Mutations in a nanobody against a bacterial hydrogenase iron-sulfur subunit

The target was a bacterial hydrogenase iron-sulfur subunit, possibly one domain of it: MSGTFKPDVTAFCCRYAVYNFAEDPGGLAEAGFPEGVKVEQVSCSGRVDVVRLLKALEAGADGVYVVGCEEEKCHNVAGSQRAKKRAEYIKDVLLQLGMEPERIEMFFMSRGDEARFIEMAREMIGKVKALGPSPLRGK

The starting nanobody, numbered sequentially along its chain, was: QVQLQESGGGLVQAGGSLRLSCAASGSISDDTLVGWYRQAPGKQREFVAISFSELTNYAGSVKGRFTISRDNAKNTVYLQMNSLEPEDTAVYYCNVKSETGEYWGQGTQVTVSA

The two are predicted to dock like this:
């Protein structure tokens, strides 16, 4: 059917924040984690650099987001702040490239907050559905 | 730390062409965001062209007349400027953005006479 769009989203998630539930994809699906989100755990959100985020988009991801610890309660506050600044920078880059800045997001959560983790994924899927497929798909 | 040096500017009559070059002291790859900006006297610096991987975008005023390209083996970015108009008169700056920072050249003057 034309117009059926299945989002392809990559999430770079701080292992400290998402540890227990990110290793149980079956349990996440039962709790309502949306299809179309590939979770990649990272040791620190501050290690997800500009190039890695842009490469995910270049590879055809329709959206990319980073999950870090909450700023005031973060196990690695400096790392989450660096990731936030990189996301803001990439939004400007996307705008200059003629792409929607909403294809990149930075989210924060408390360690182990599964409901928040699912909410972020649903929010990002919703944004990507409204935007449509990335112009880099199939390139 | 990347150093950028523009060249190829000069005086040209309206309707003419120029090709600007930007030599980078560091490696340029498909993962390097490269661009051209310009500043006319008394105006703010404005966007001209940008390239990342196979994506390009241009300011509306130059679309169809200017082409950004790069030669990664030579660490060089180009701006081919065709059908030049007096309104294109400006100092043109090369810009490179990477994971380590944002870098600008010193600029090259382009003057288009009527």
């Amino acid at each position: 059917m034309s117009g059926t769009f299945k989002p392809d989203v990559t999430a770079f998630c701080c292992r400290y924040a998402v540890y227990n539930f990110a290793e149980d994809p079956g349990g996440l699906a039962e709790a309502g984690f949306p299809e179309g989100v590939k979770v990649e755990q990272v040791s620190c959100s501050g290690r997800v650099d500009v190039v890695r985020l842009l490469k995910a988009l270049e590879a055809g991801a329709d959206g990319v987001y980073v999950v870090g610890c909450e700023e005031e309660k973060c196990h690695n506050v400096a790392g989450s702040q660096r990731a936030k600044k990189r996301a803001e920078y990439i939004k400007d880059v996307l705008l200059q490239l003629g792409m929607e800045p909403e294809r990149i997001e930075m989210f924060f959560m408390s360690r182990g907050d599964e409901a928040r983790f699912i909410e972020m994924a649903r929010e990002m899927i919703g944004k990507v559905k409204a935007l449509g497929p990335s112009p880099l798909r199939g390139k | 730390q990347v150093q950028l040096q523009e060249s190829g500017g000069g005086l040209v009559q309206a309707g003419g062409s120029l090709r600007l070059s930007c030599a980078a002291s560091g490696s340029i790859s498909d993962d390097t965001l490269v661009g051209w900006y310009r500043q006319a006297p008394g105006k703010q610096r404005e966007f001209v062209a940008i390239s990342f991987s196979e994506l390009t975008n241009y300011a509306g005023s130059v679309k169809g007349r200017f082409t950004i390209s790069r030669d990664n083996a030579k660490n060089t970015v180009y701006l081919q400027m065709n059908s030049l108009e007096p309104e294109d008169t400006a100092v043109y700056y090369c810009n490179v953005k990477s994971e380590t920072g944002e870098y600008w050249g010193q600029g090259t003057q382009v003057t288009v006479s009527a």

All structures and mutation effects here were computed predictions, and none was measured.

Following K97V in CDR3, the binder was predicted to bind far more strongly than the starting design. The lysine had rested against target Y89, whereas the valine met target V51, and binder Y37 gained packing against target Q96. A compact nonpolar side chain probably suited this hydrophobic helical surface better than a long charged one. The variant became the incumbent.

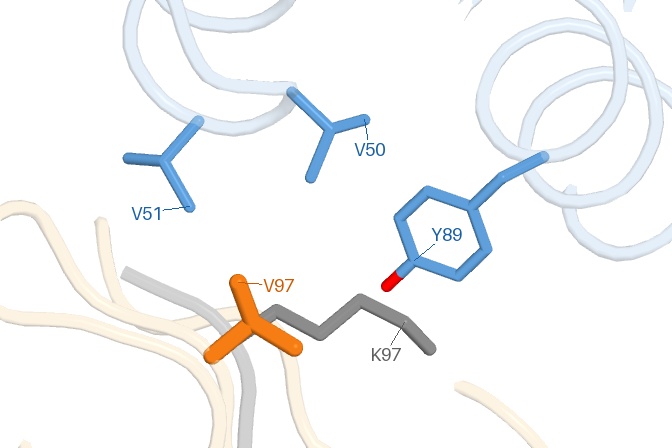
K97V beside target V50, V51 and Y89, with the old binder overlaid on the new pose, the old side chain gray, the new one orange and target residues blue. Each close-up shows one of several predicted models, with close polar atoms joined by dashes; the text follows the consensus of the predictions, so the two can differ.

The next step examined E99N in CDR3, and predicted binding was about level with the incumbent. The glutamate had packed against target V51 and formed a salt bridge with target K55, while the asparagine only grazed target D49 and V51. Binder E102 gained packing against target Y89, so the salt bridge may have been either dispensable or compensated. The mutation was not kept.

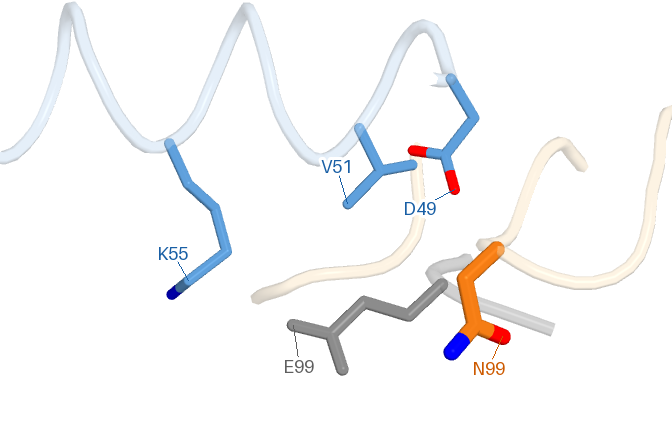
E99N beside target D49, V51 and K55.

It seemed that S53N, placed in the incumbent's CDR2, was unfavorable to predicted binding. The serine's hydrogen bond to target E58 disappeared, leaving the asparagine in faint contact with target E58 and L136. The longer side chain probably could not reproduce the hydroxyl's geometry, and serine stayed.

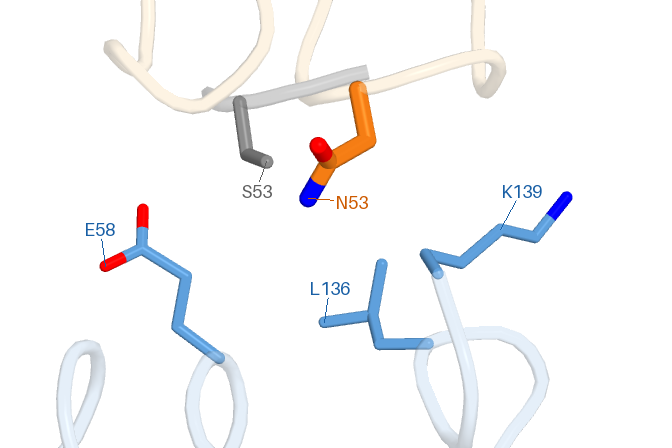
S53N beside target E58, L136 and K139.

Carrying F52D, S53T and E99Q, the binder was severely impaired in predicted binding relative to the incumbent. It could not be placed reliably, so its new contacts were unknown. Binder F52 had lain against target L54 and L97, where a carboxylate would be costly to bury. That was a plausible cause, but the three mutations were not separated, and all were dropped.

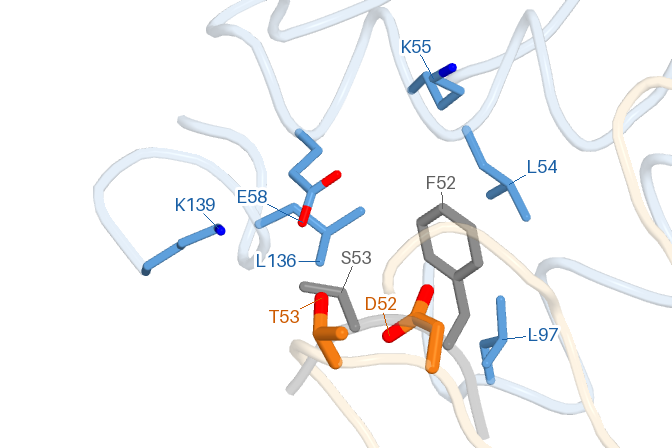
F52D and S53T overlaid on the earlier pose, near target L54, E58, L97 and L136.

Following L33F, F52Y and E102D, the binder was expected to bind far more weakly than the incumbent. Binder L33, in CDR1, had contacted target L54, V93 and L97, sharing both leucines with binder F52, while binder E102 had only brushed target Y89. Extra bulk or a hydroxyl may have disturbed the nonpolar cluster, but no dependable pose emerged and no single mutation could be blamed.

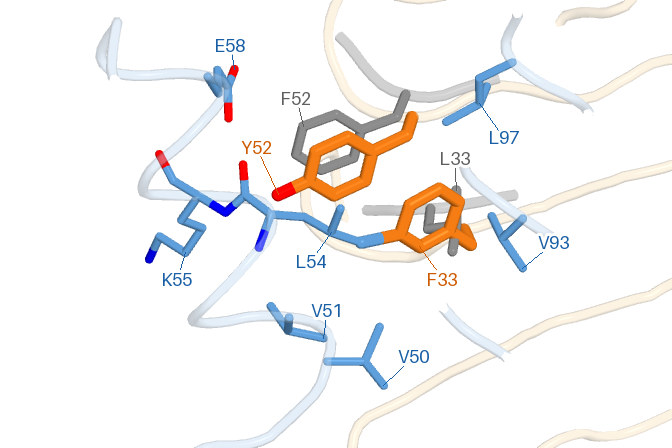
F52Y and L33F near target V51, L54, E58, V93 and L97.

When L33H was examined alone, the result was a large predicted loss against the incumbent. Again the binder's placement was uncertain. The flat, polar imidazole was presumably a poor substitute for leucine among target L54, V93 and L97.

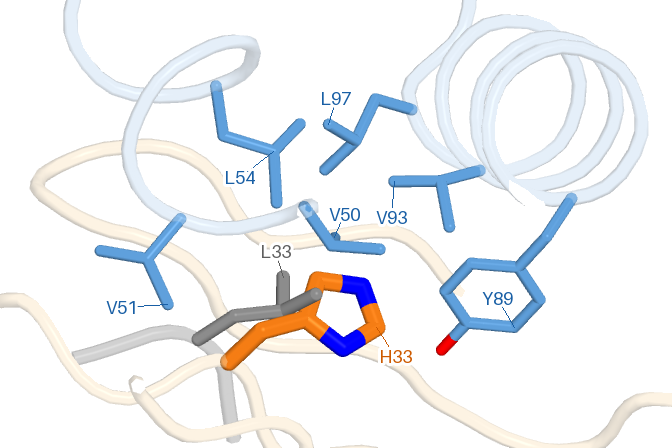
L33H near target L54, Y89, V93 and L97.

Placed in the incumbent's CDR2, I50L appeared highly unfavorable to computed binding. Both side chains packed against target Q96 and L97, so the contacts did not explain the loss. The site may have been sensitive to where the side chain branched.

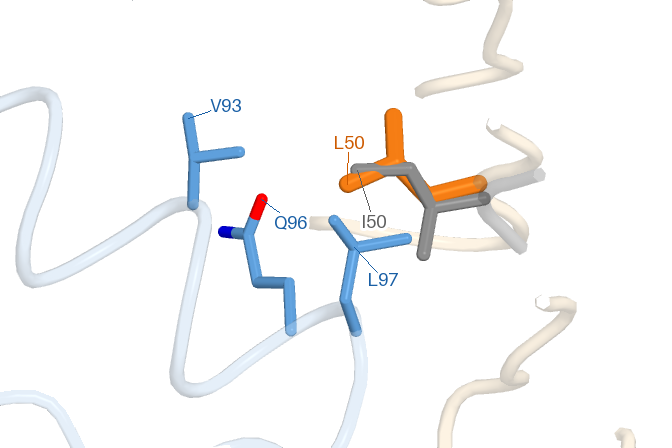
I50L beside target V93, Q96 and L97.

With L33G, the binder fell far below the incumbent in predicted binding. Glycine removed the side chain that had reached target L54, V93 and L97, and no trustworthy pose remained. Together with the histidine result, this suggested a need for nonpolar bulk here, although glycine may also have loosened the loop. The incumbent still carried only K97V.

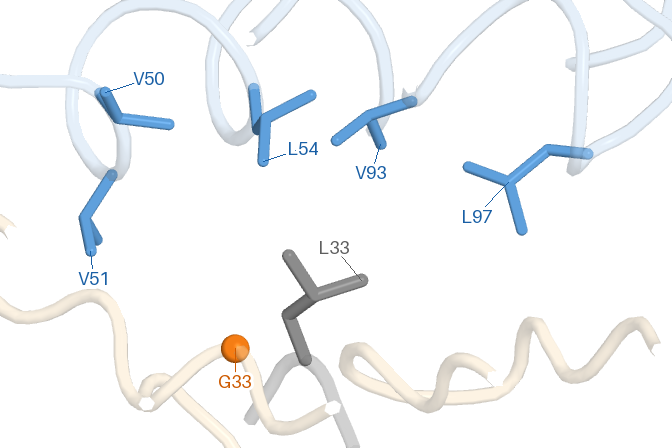
L33G near target V50, V51, L54, V93 and L97.

Following D31T, E54Y and E102H, the binder was predicted to bind more strongly than the incumbent. Binder D31 had touched target K55 but sat near the like charge of target E58; the threonine packed against that glutamate instead. At binder position 54, tyrosine kept the contact with target K139 and added target L136. At binder position 102, histidine turned a marginal contact with target Y89 into packing and a hydrogen bond.

Elsewhere, binder V97 gained target L54, and binder S53 lost its hydrogen bond to target E58. Less charge repulsion and broader packing could both have helped, but their shares were unknown. All three mutations entered the incumbent.

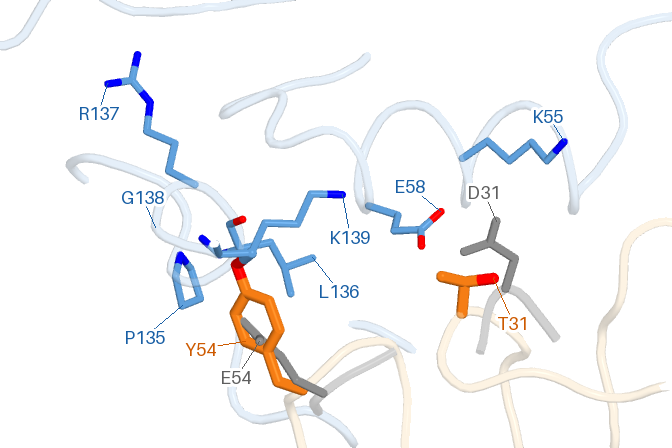
E54Y and D31T near target K55, E58, L136 and K139.

The next step tested F52V, Y54F and L55F together, giving a large loss in modelled binding relative to the incumbent. Binder F52 had spanned target L54, E58, L97 and L136, whereas the valine scarcely reached the first of these. The pose shifted: binder residue 54 moved from target L136 and K139 to K55 and E58, and binder residue 55 exchanged target M99 for E58 and L97 while keeping L136.

Binder T31 also moved from target E58 to V51, binder L33 lost target L54, and binder F47 lost target Q96. Removing the central ring may have unseated the interface, though that mutation was not isolated.

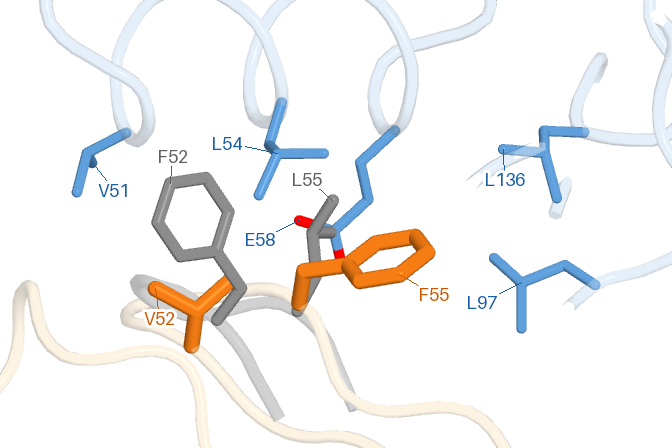
L55F and F52V near target L54, E58, L97 and L136, with the old binder overlaid on the new pose.

In the incumbent, I50F seemed strongly unfavorable to predicted binding. The isoleucine had fitted against target Q96 and L97, and a rigid ring may have been too large there. Without a reliable pose, this remained conjecture.

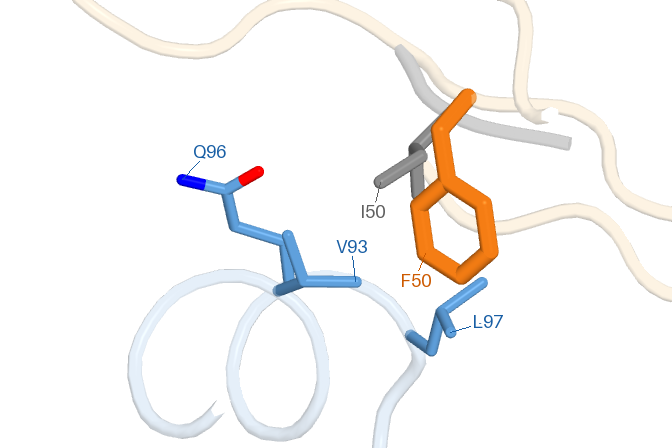
I50F overlaid on the earlier pose, beside target V93, Q96 and L97.

Carrying I50V, the binder was greatly impaired in predicted binding compared with the incumbent. Valine still touched target Q96 and L97, but binder H102 lost its hydrogen bond to target Y89, binder V97 lost target L54, and binder T31 traded target E58 for K55. A restored hydrogen bond from binder S53 to target E58 and packing of binder N57 against target Q96 evidently did not compensate. Since smaller, larger and differently branched replacements all fared badly, isoleucine's exact shape probably mattered.

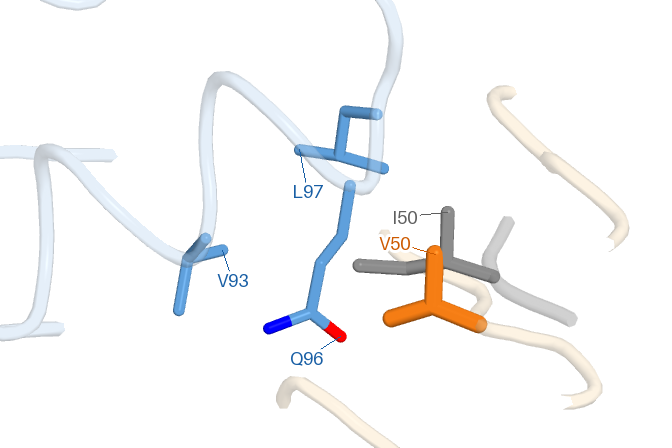
I50V beside target V93, Q96 and L97.

Following E99N, now tried in the updated incumbent, the binder was predicted to bind more strongly. The glutamate's packing and salt bridge with target K55 gave way to glancing contacts with target V51 and K55, which did not account for the gain. The same mutation had earlier been neutral, so its value apparently depended on the surrounding sequence. It was carried forward.

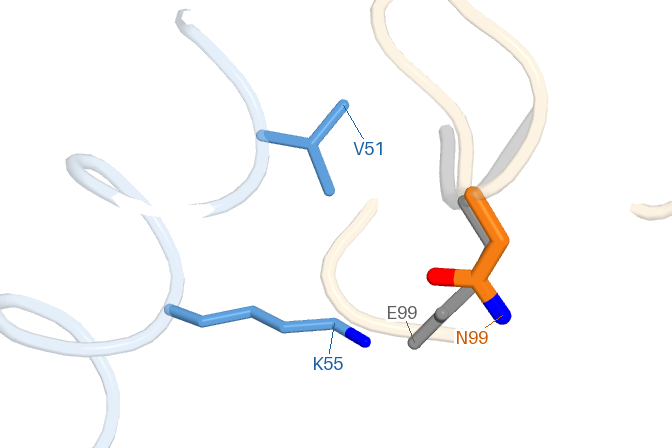
E99N beside target V51 and K55.

Y54F was then examined alone, and the prediction was approximate parity with the incumbent. In this background the tyrosine lay against target K139, while phenylalanine contacted target L136, G138 and K139. The hydroxyl appeared unnecessary, but the wider contact brought no clear benefit, and tyrosine stayed.

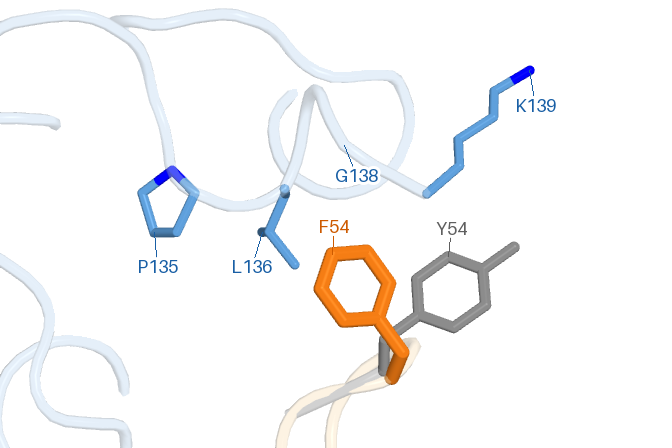
Y54F beside target P135, L136, G138 and K139.

It seemed that L33H, S53N and N99S, placed together in the incumbent, were unfavorable to computed binding. The histidine kept leucine's packing against target Y89 and V93 and hydrogen-bonded to that tyrosine, but lost target L54. Binder N53 packed against target E58, which serine had only skimmed, and binder residue 99 remained peripheral.

Binder D30 gained a salt bridge with target K55, and binder T32 met target V51 and K55. However, binder I50 lost target V93, binder V97 lost target V50, and binder N95 lost its hydrogen bond to target Y89. The new contacts may not have repaid the lost nonpolar packing, and the set was dropped.

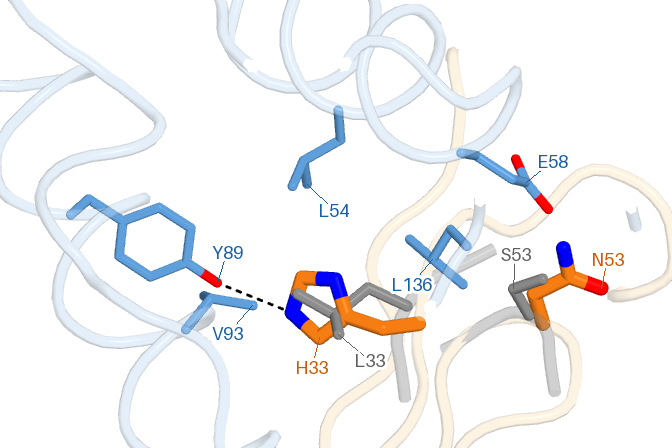
L33H and S53N near target L54, E58, Y89, V93 and L136.

Carrying Y54W, the binder was essentially unchanged from the incumbent in predicted binding. Tryptophan exchanged the tyrosine's contact with target K139 for target P135, L136 and G138. This target loop apparently accommodated different aromatic rings about equally, and tyrosine was retained.

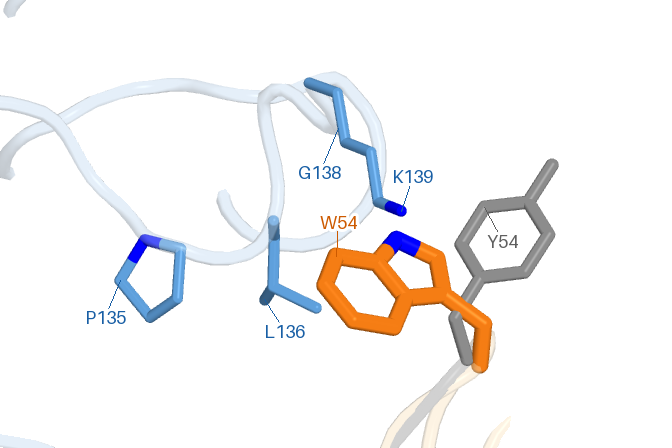
Y54W beside target P135, L136, G138 and K139.

The best design combined D31T, E54Y, K97V, E99N and E102H. Its interface was confidently modelled, and it was predicted to bind far better than the starting nanobody. Its sequence was: QVQLQESGGGLVQAGGSLRLSCAASGSISDTTLVGWYRQAPGKQREFVAISFSYLTNYAGSVKGRFTISRDNAKNTVYLQMNSLEPEDTAVYYCNVVSNTGHYWGQGTQVTVSA

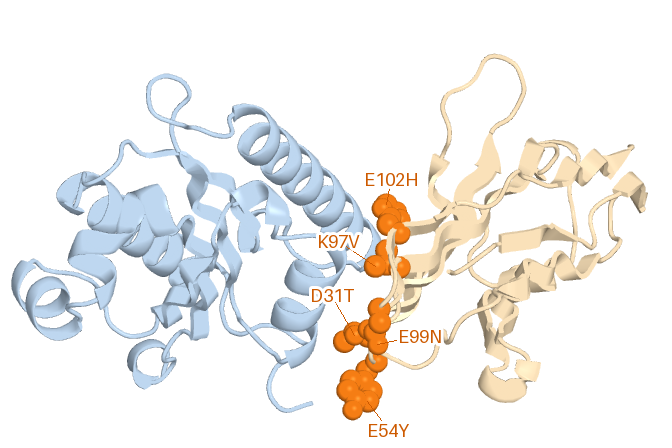
The final complex, with the target pale blue, the binder pale orange and side chains differing from the start as orange spheres.

Overall, the predictions favored closely fitted nonpolar side chains against the target's helices. These were binder L33 against target L54, Y89 and V93; binder I50 against target V93, Q96 and L97; and binder V97 against target V50, V51 and L54. Binder F52 and L55 extended that surface toward target L136, although they were only ever mutated in combinations. Around this core, binder Y37 and N57 hydrogen-bonded to target Q96, binder F47 packed against it, and binder N95 and H102 hydrogen-bonded to target Y89.

At the binder's edges, the predictions favored threonine at 31, an aromatic ring at 54 and histidine at 102 as a group over the original acidic residues, and asparagine at 99 once those were present. They preferred serine to asparagine at 53. They argued against returning lysine to 97, putting histidine or glycine at 33, or replacing isoleucine at 50 even conservatively, and gave no support for trading nonpolar packing for a salt bridge with target K55.